# Reading a minibinder's interface with peptide deformylase

The surface this minibinder covers runs from an exposed, glutamate-rich strand, across a nonpolar patch and an acidic loop, into a cleft. It belongs to peptide deformylase from a Hydrogenedentes bacterium.

Target sequence: MSLLKVIYFPDDPLTQKAAPVETFDQTLHELAQDMLETMHEYKGVGLAAPQIGHGIRLFVFQEPEGPEICVVNPKIVTQEGRQNGEEGCLSMPEIYAQVPRATFITVEAQDIDGEKIELEAGDFLARIIQHECDHLDGILFPERLDIFTRQEKLEEWNTVRERMLVEQMES

Starting binder, 63 residues: MEEEEIYQSPRGFIRLRRPPGSSPYTEEDEEEERRYREELEELRREHRELRRRSRRPRRRFRF

Folding the sequences together gives this model.
């Protein structure tokens, strides 16, 4: 197991639609395990494959003290209700916003072995899953905000990126 | 019968099941799906109560 490099917006493949997983083999299992380790190291609650440079429809998540779950080829088939809540993203460090999401969702997907699963999630867990599913479609959370807040958050992100680049050069 | 797992916290819930493959739909399947829906509505109600009693978390989360 090894730590993977997290890709920052707007670098590819973050802004691209990810491809379905067709082969459920040992390489896929090892990638999912590496993603879980990377998610934990960065103290995230979710991580999608595009965030570590792989353009495939795979994500992992774990709420603190909850189960580790791997989700392959997800499709949200129902959405109910509306909630607002704070989100950040490992691919846009230091950027946070209140993001509208559905309150309850049903997801059809596959597990890491390719077997069909169905997830029904509410509130925060529904938020995590919707956030990660967006990554598989090349969507980051500022796109879910009104136009003015989105612009503000992207400007904040540009400032953070510039600072991170300067810090890297000074090390 | 499909395997089912439920996890709940003050912040949210998730229910995972492994639905049967494409098999003939029977009256027994209808009753099972009805029971599944009823259990889901109960889970939603229980969770709403749990959240109402809980303090908002201070921790910010990165997704």
């Amino acid at each position: 197991m090894s730590l993977l490099k997290v890709i920052y917006f707007p670098d590819d493949p973050l802004t691209q639609k990810a491809a379905p997983v067709e082969t459920f083999d040992q390489t896929l299992h090892e990638l999912a395990q590496d993603m879980l380790e990377t998610m934990h190291e960065y103290k995230g609650v979710g991580l999608a494959a595009p965030q570590i440079g792989h353009g495939i429809r795979l994500f992992v998540f774990q709420e603190p003290e909850g189960p580790e779950i791997c989700v392959v080829n997800p499709k949200i088939v129902t959405q109910e209700g509306r909630q607002n809540g704070e989100e950040g993203c490992l691919s846009m460090p230091e950027i946070y916003a209140q993001v509208p999401r559905a309150t309850f969702i049903t997801v059809e997907a596959q597990d890491i072995d390719g077997e069909k699963i169905e997830l029904e999630a509410g509130d925060f867990l529904a938020r995590i899953i919707q956030h990660e599913c967006d990554h598989l479609d090349g969507i980051l959370f500022p796109e879910r905000l009104d136009i003015f807040t989105r612009q503000e958050k992207l400007e904040e992100w540009n400032t953070v990126r510039e600072r991170m680049l300067v810090e890297q050069m000074e090390s | 019968m499909e395997e089912e797992e439920i996890y709940q916290s003050p912040r949210g819930f998730i229910r995972l099941r492994r639905p049967p493959g494409s098999s003939p739909y029977t009256e027994e399947d209808e009753e099972e799906e009805r029971r599944y829906r009823e259990e889901l509505e109960e889970l939603r109600r229980e969770h709403r109560e749990l959240r109402r009693r809980s303090r908002r978390p201070r921790r910010r989360f990165r997704f």

All structures and shifts in binding here are computed from each variant's predicted interface, not measured. Each step alters the template, meaning the best design so far. Residues belong to the binder unless marked as the target's.

## The paired strand and its neighbours

What does Arg15Ala do, given that the arginine meets target Glu120 only through a backbone hydrogen bond? It is predicted to strengthen binding and enters the template. Alanine keeps that bond, so the long side chain appears dispensable, though the contacts do not explain the gain.

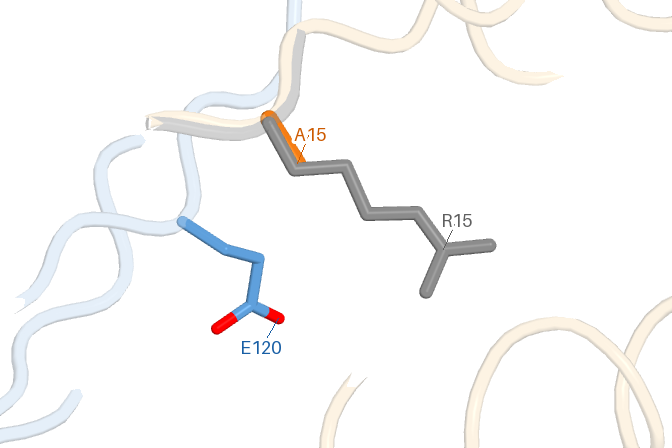
Arg15Ala beside target Glu120, with the old side chain gray, the new one orange and the target's residues blue. In every panel, a dashed line is a polar contact in that particular model; only those that persist from model to model count as bonds in the text.

Arg17 forms a salt bridge with target Glu118, Pro19 touches target Ile117, and Arg62 rests against target Leu90. How do Arg17Tyr, Pro19Leu and Arg62Pro fare together? Predicted binding weakens, and the template stands. Leu19 and Pro62 add contacts, but the salt bridge disappears, as does Phe61's backbone bond to target Gly88. Those losses may outweigh the additions.

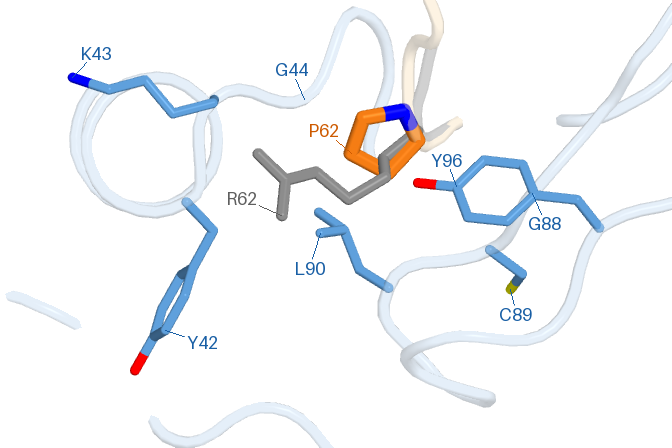
Arg62Pro near target Lys43, Gly44 and Leu90.

Ile14 sits in the target's nonpolar patch of Phe61, Ile69, Leu119, Ala121 and Leu125. His47 grazes target Asp123, and Arg56 has no lasting partner. What follows from Ile14Val, His47Gln and Arg56Leu? The trio is predicted to strengthen binding and is carried forward. Valine retains only target Ala121 and Leu125, while Tyr7 and Tyr36 gain contacts. Perhaps a smaller residue lets other parts settle closer, but no single change can take the credit.

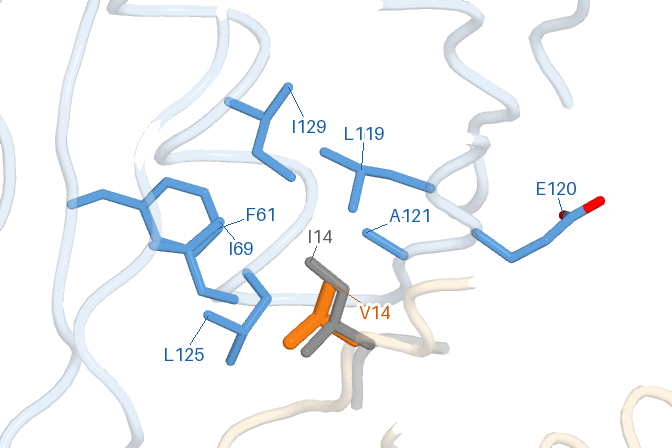
Ile14Val among target Phe61, Ile69, Leu119, Ala121 and Leu125.

Pro19 lies against target Ile117 and Glu118, while the helix residues Tyr36 and Leu40 lean on target Glu120. What about Pro19Leu, Tyr36Phe and Leu40Val? Modelled binding strengthens, making this the template. Both helix positions keep their partner, and Leu19 adds packing and a backbone bond with target Lys116. Unlike proline, leucine has a backbone NH, which may help extend the strand pairing, although the same change also appeared in an unsuccessful combination.

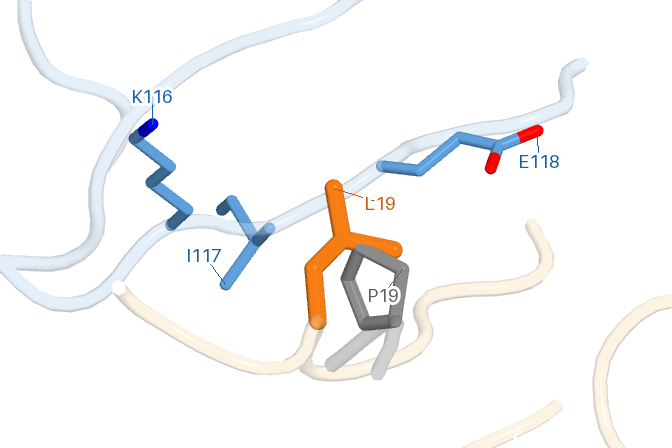
Pro19Leu alongside target Lys116, Ile117 and Glu118.

## Around the target's Glu120 and Phe104

Phe36 now rests on target Glu120, so what does Phe36Leu do? This change is predicted to weaken binding and is dropped. Leucine makes no lasting contact, and neighbouring Arg37 loses its salt bridge to target Glu118. The ring probably supplies the reach needed to cover the glutamate's nonpolar stem.

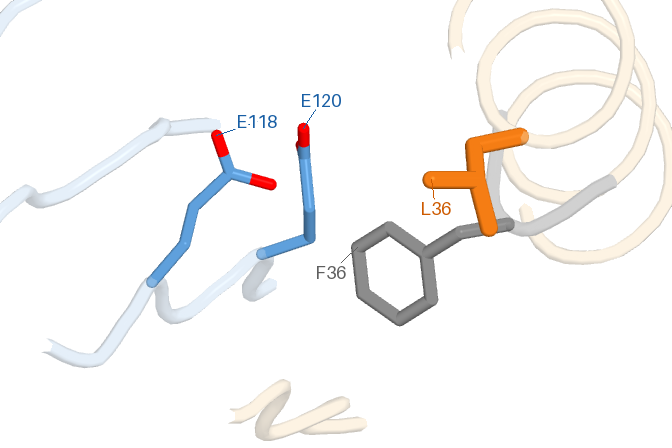
Phe36Leu near target Glu118 and Glu120.

How does Ala15Asn affect the position whose backbone pairs with target Glu120? Binding is expected to weaken, so alanine stays. The backbone bond survives, and the contacts offer no clear cause. Since alanine outperforms both arginine and asparagine, the site may prefer a small, nonpolar residue.

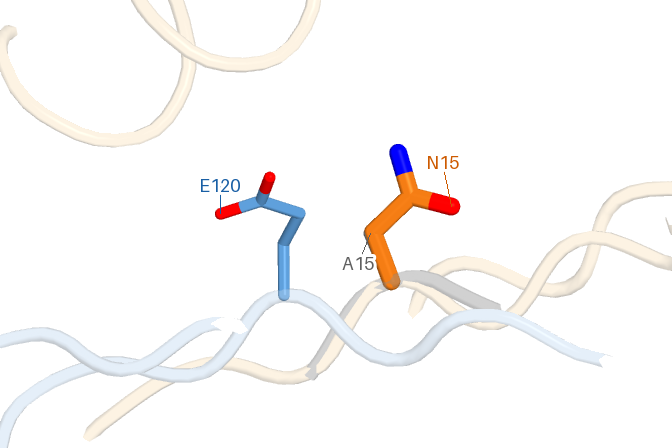
Ala15Asn beside target Glu120.

Phe13 covers target Phe104, Ala121 and Gly122, Val40 touches target Glu120, and Arg48 brushes target Phe104. What comes of Phe13Ile, Val40Leu and Arg48Leu? They are predicted to weaken binding sharply and are discarded. Ile13 holds only target Gly122, Leu48 has no stable partner, and Phe36 slips off target Glu120. Lost contact between aromatic rings is a plausible cause, though the helix changes may contribute.

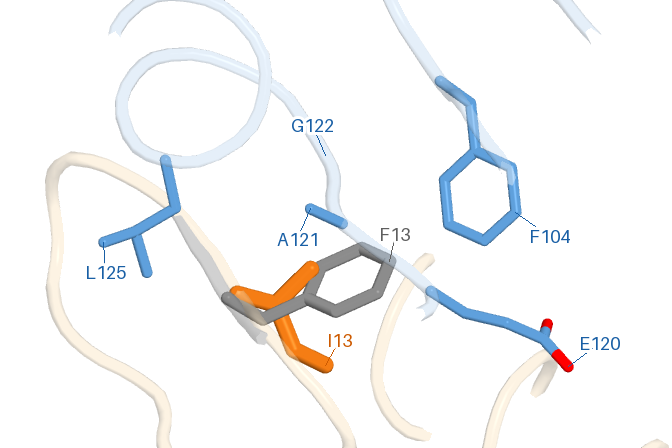
Phe13Ile near target Phe104, Ala121 and Gly122.

## The cleft and the flanking contacts

Tyr7 hydrogen-bonds to target Glu63, Arg62 touches target Leu90, and Phe63 occupies the cleft around target Val45, Ile128 and His131. Where do Tyr7Arg, Arg62Asp and Phe63Ala lead? Computed binding weakens, and none is kept. Arg7 touches only target Pro67, and Arg11 loses its salt bridge to target Glu63. Asp62 and Ala63 find new hydrogen bonds, but much of the cleft packing goes. Either region could account for the decline.

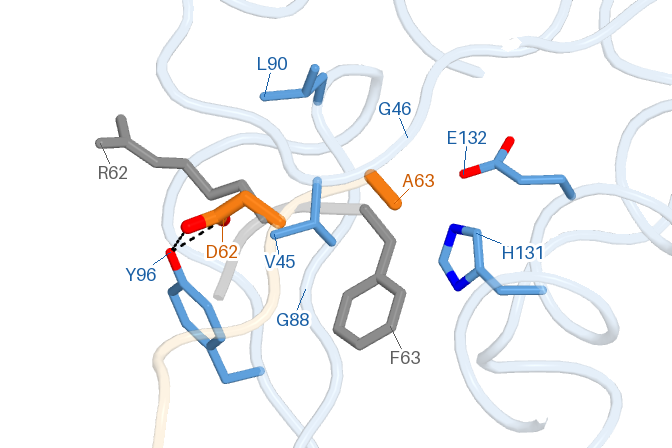
Phe63Ala and Arg62Asp among target Val45, Leu90, Tyr96 and His131.

What if Phe13Tyr adds a hydroxyl to the ring lying against target Phe104? Predicted binding is about the same, and the template keeps phenylalanine. Tyrosine preserves this position's contacts, suggesting that the shared ring is what matters.

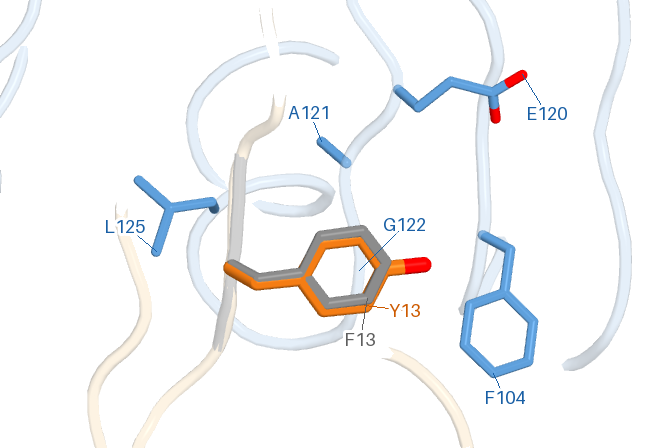
Phe13Tyr beside target Phe104, Ala121 and Gly122.

Leu19 lines target Lys116 through Glu118, while Arg44 and Arg60 form salt bridges with target Glu80 and Glu86, respectively. What is the effect of Leu19Gln, Arg44Ser and Arg60Lys? The step is predicted to weaken binding greatly and is set aside. Gln19 and Lys60 retain their partners, but Ser44 loses its salt bridge, and Arg37 loses those to target Glu118 and Glu120. Reduced charge pairing is a likely reason, although no change is tested alone.

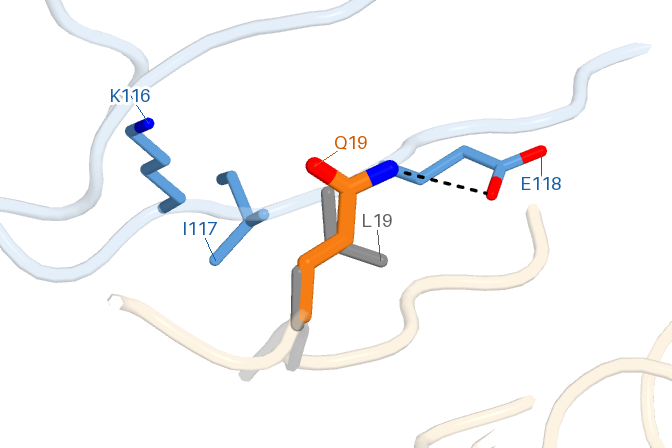
Leu19Gln alongside target Lys116, Ile117 and Glu118.

Arg60 pairs with target Glu86 and touches target Tyr96, so how does Arg60Leu fare? Modelled binding hardly moves, and arginine remains. Leucine touches both partners without a salt bridge, which suggests that this particular charge is optional.

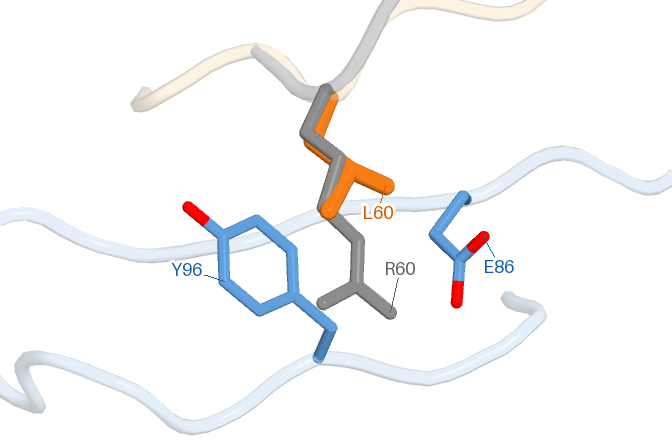
Arg60Leu near target Glu86 and Tyr96.

What happens when Phe63Ile replaces the ring in the cleft beside target Phe124 and Ile128? Binding is predicted to stay roughly level, leaving the template as it is. Isoleucine gives up target Phe124 and a backbone bond to target Leu90 but keeps the other contacts. A bulky aliphatic group apparently serves about as well as a ring.

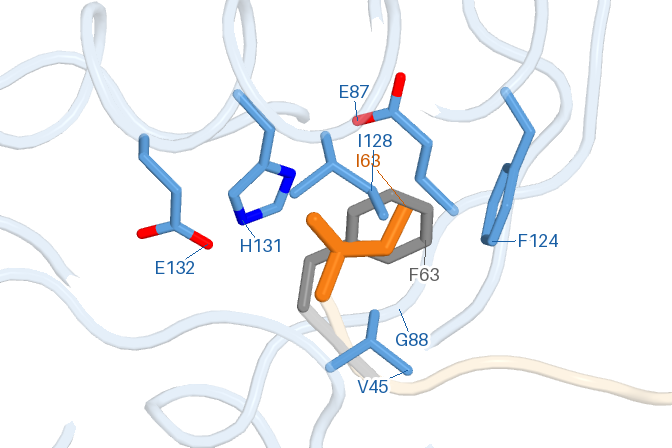
Phe63Ile among target Val45, Phe124, Ile128 and His131.

## Around the target's acidic loop

Tyr7 bonds to target Glu63 and lies along target Gly66 and Pro67. What does Tyr7Glu bring? It is predicted to weaken binding and is not adopted. Glutamate still touches target Pro67 but puts a negative charge near target Glu63, so repulsion and reduced packing probably both count.

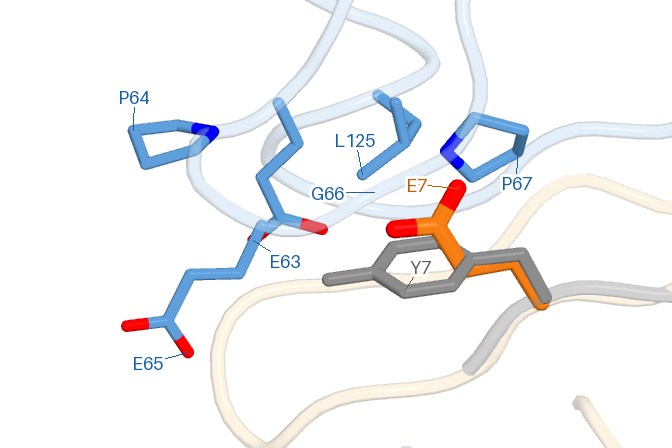
Tyr7Glu beside target Glu63, Gly66 and Pro67.

And what of Tyr7Phe, at that same contact with target Glu63? Computed binding is essentially unchanged, and tyrosine stays. Phenylalanine loses the hydrogen bond but covers the loop and reaches target Leu125. The ring seems more important than the hydroxyl.

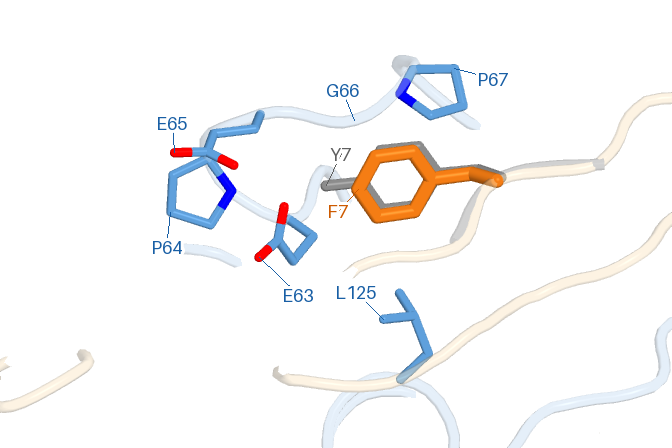
Tyr7Phe beside target Glu63 through Pro67 and Leu125.

Arg18 and Arg51 form salt bridges with target Asp111 and Asp123, respectively, while binder Phe61 nestles among target Val45, Pro64 and Phe124. How do Arg18Lys, Arg51Tyr and Phe61Tyr compare? Little difference in binding is predicted, so the template holds. Tyr61 keeps the old ring's contacts, while both salt bridges vanish. They may contribute little, unless another effect offsets their loss.

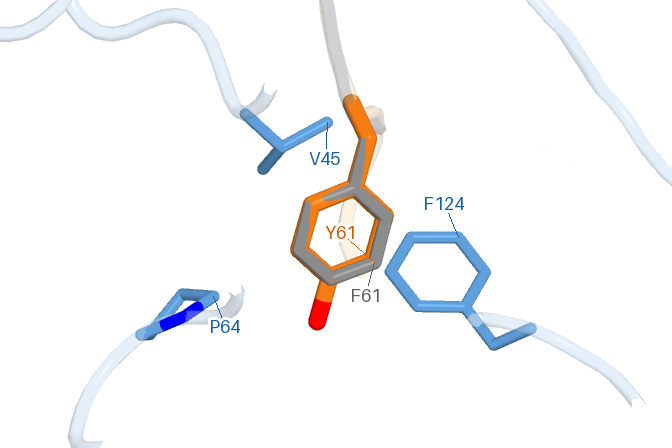
Phe61Tyr among target Val45, Pro64 and Phe124.

What do Glu5Leu, Ile6Ala and Ser23Pro do at positions with no lasting hold on the target? Together they are predicted to strengthen binding, and all join the template. Only Leu5 gains a partner, target Pro67. Swapping a negative charge for a nonpolar group near the acidic loop may help, though the other changes could act through the binder's own shape.

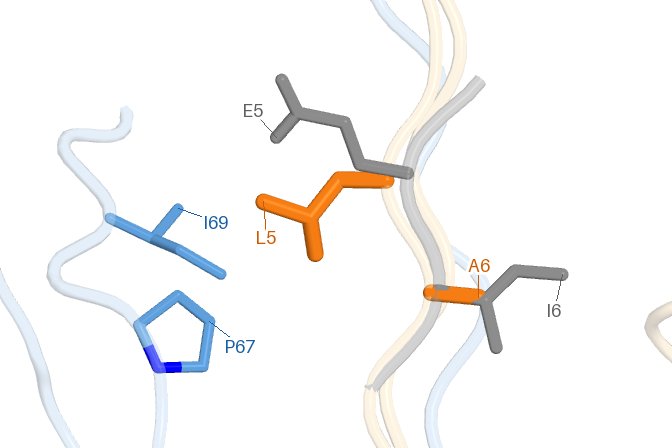
Glu5Leu and Ile6Ala with target Pro67 and Ile69.

## The rim and the nonpolar patch

Met1 skims target Asp111 and Asp113, while Pro24 and Glu39 lack consistent partners. What results from Met1Ser, Pro24Val and Glu39Ile? Predicted binding stays much the same, and the changes are left out. Ser1 remains marginal and the others gain no contact, so these positions probably matter little to the interface.

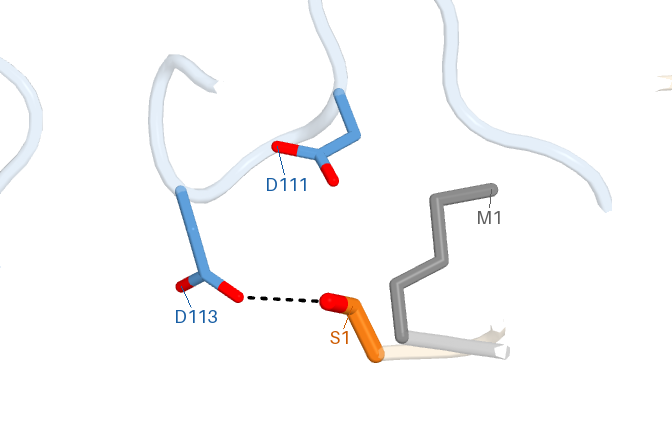
Met1Ser near target Asp111 and Asp113.

Leu19 lines the target's strand, Arg51 pairs with target Asp123, and binder Phe61 touches target Val45, Pro64 and Phe124. How does the design respond to Leu19Phe, Arg51Leu and Phe61His? Binding is expected to weaken, and the template is retained. Phe19 keeps the strand contacts, but the salt bridge goes and His61 loses target Pro64. Because losing that bridge was tolerated earlier, the smaller, more polar histidine or the bulkier Phe19 is the likelier cause.

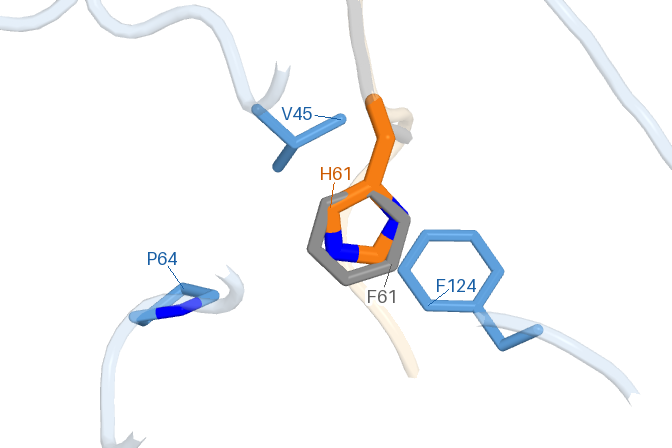
Phe61His among target Val45, Pro64 and Phe124.

Phe13 meets target Phe104, Val14 touches target Ala121 and Leu125, and Gln47 just reaches target Asp123. What do Phe13Leu, Val14Phe and Gln47Arg yield? The combination is predicted to weaken binding and is not kept. Phe14 spreads across the nonpolar patch and Arg47 gains a salt bridge, yet Leu13 loses target Phe104 and Tyr7 loses part of its loop contact. The missing ring at 13 or crowding at 14 may outweigh the gains.

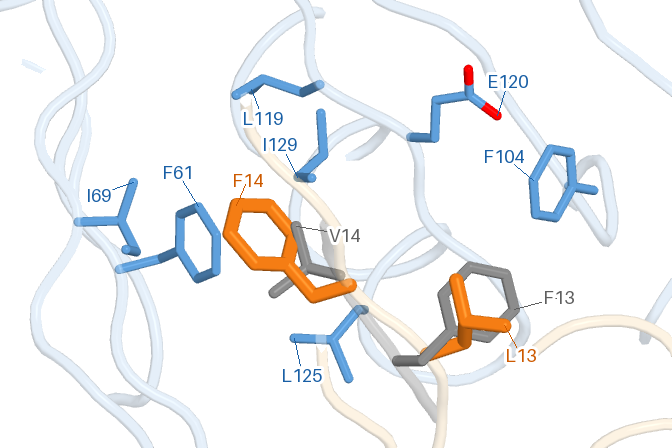
Val14Phe and Phe13Leu among target Phe61, Ile69, Phe104, Leu119 and Leu125.

## The whole interface

The best design is the template completed by Glu5Leu, Ile6Ala and Ser23Pro. It also carries Ile14Val, Arg15Ala, Pro19Leu, Tyr36Phe, Leu40Val, His47Gln and Arg56Leu. Its interface is modelled with confidence, and its predicted binding is far stronger than that of the starting binder.

Final sequence: MEEELAYQSPRGFVALRRLPGSPPYTEEDEEEERRFREEVEELRREQRELRRRSRLPRRRFRF

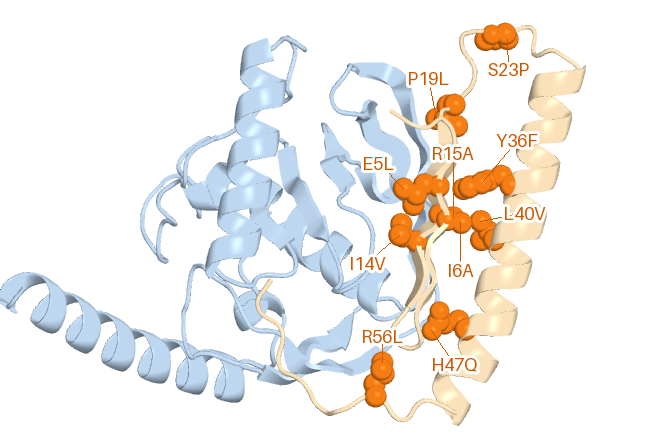
The final complex, with the target pale blue, the binder pale orange and side chains that differ from the start as orange spheres.

The predictions favor a binder whose backbone pairs along target Lys116 to Gly122, with an aromatic ring at 13, alanine at 15 and, less certainly, valine at 14 and leucine at 19. They also favor phenylalanine at 36, phenylalanine or tyrosine at 7 and 61, a bulky nonpolar residue at 63 for the cleft, and possibly leucine at 5. Arginines at 17, 37 and 44 complement the target's glutamates and seem worth keeping, whereas the salt bridges from 18, 51 and 60 look more negotiable.

The same predictions argue against a negative charge near target Glu63, asparagine at 15, and trading the rings at 13 or 36 for smaller aliphatic side chains.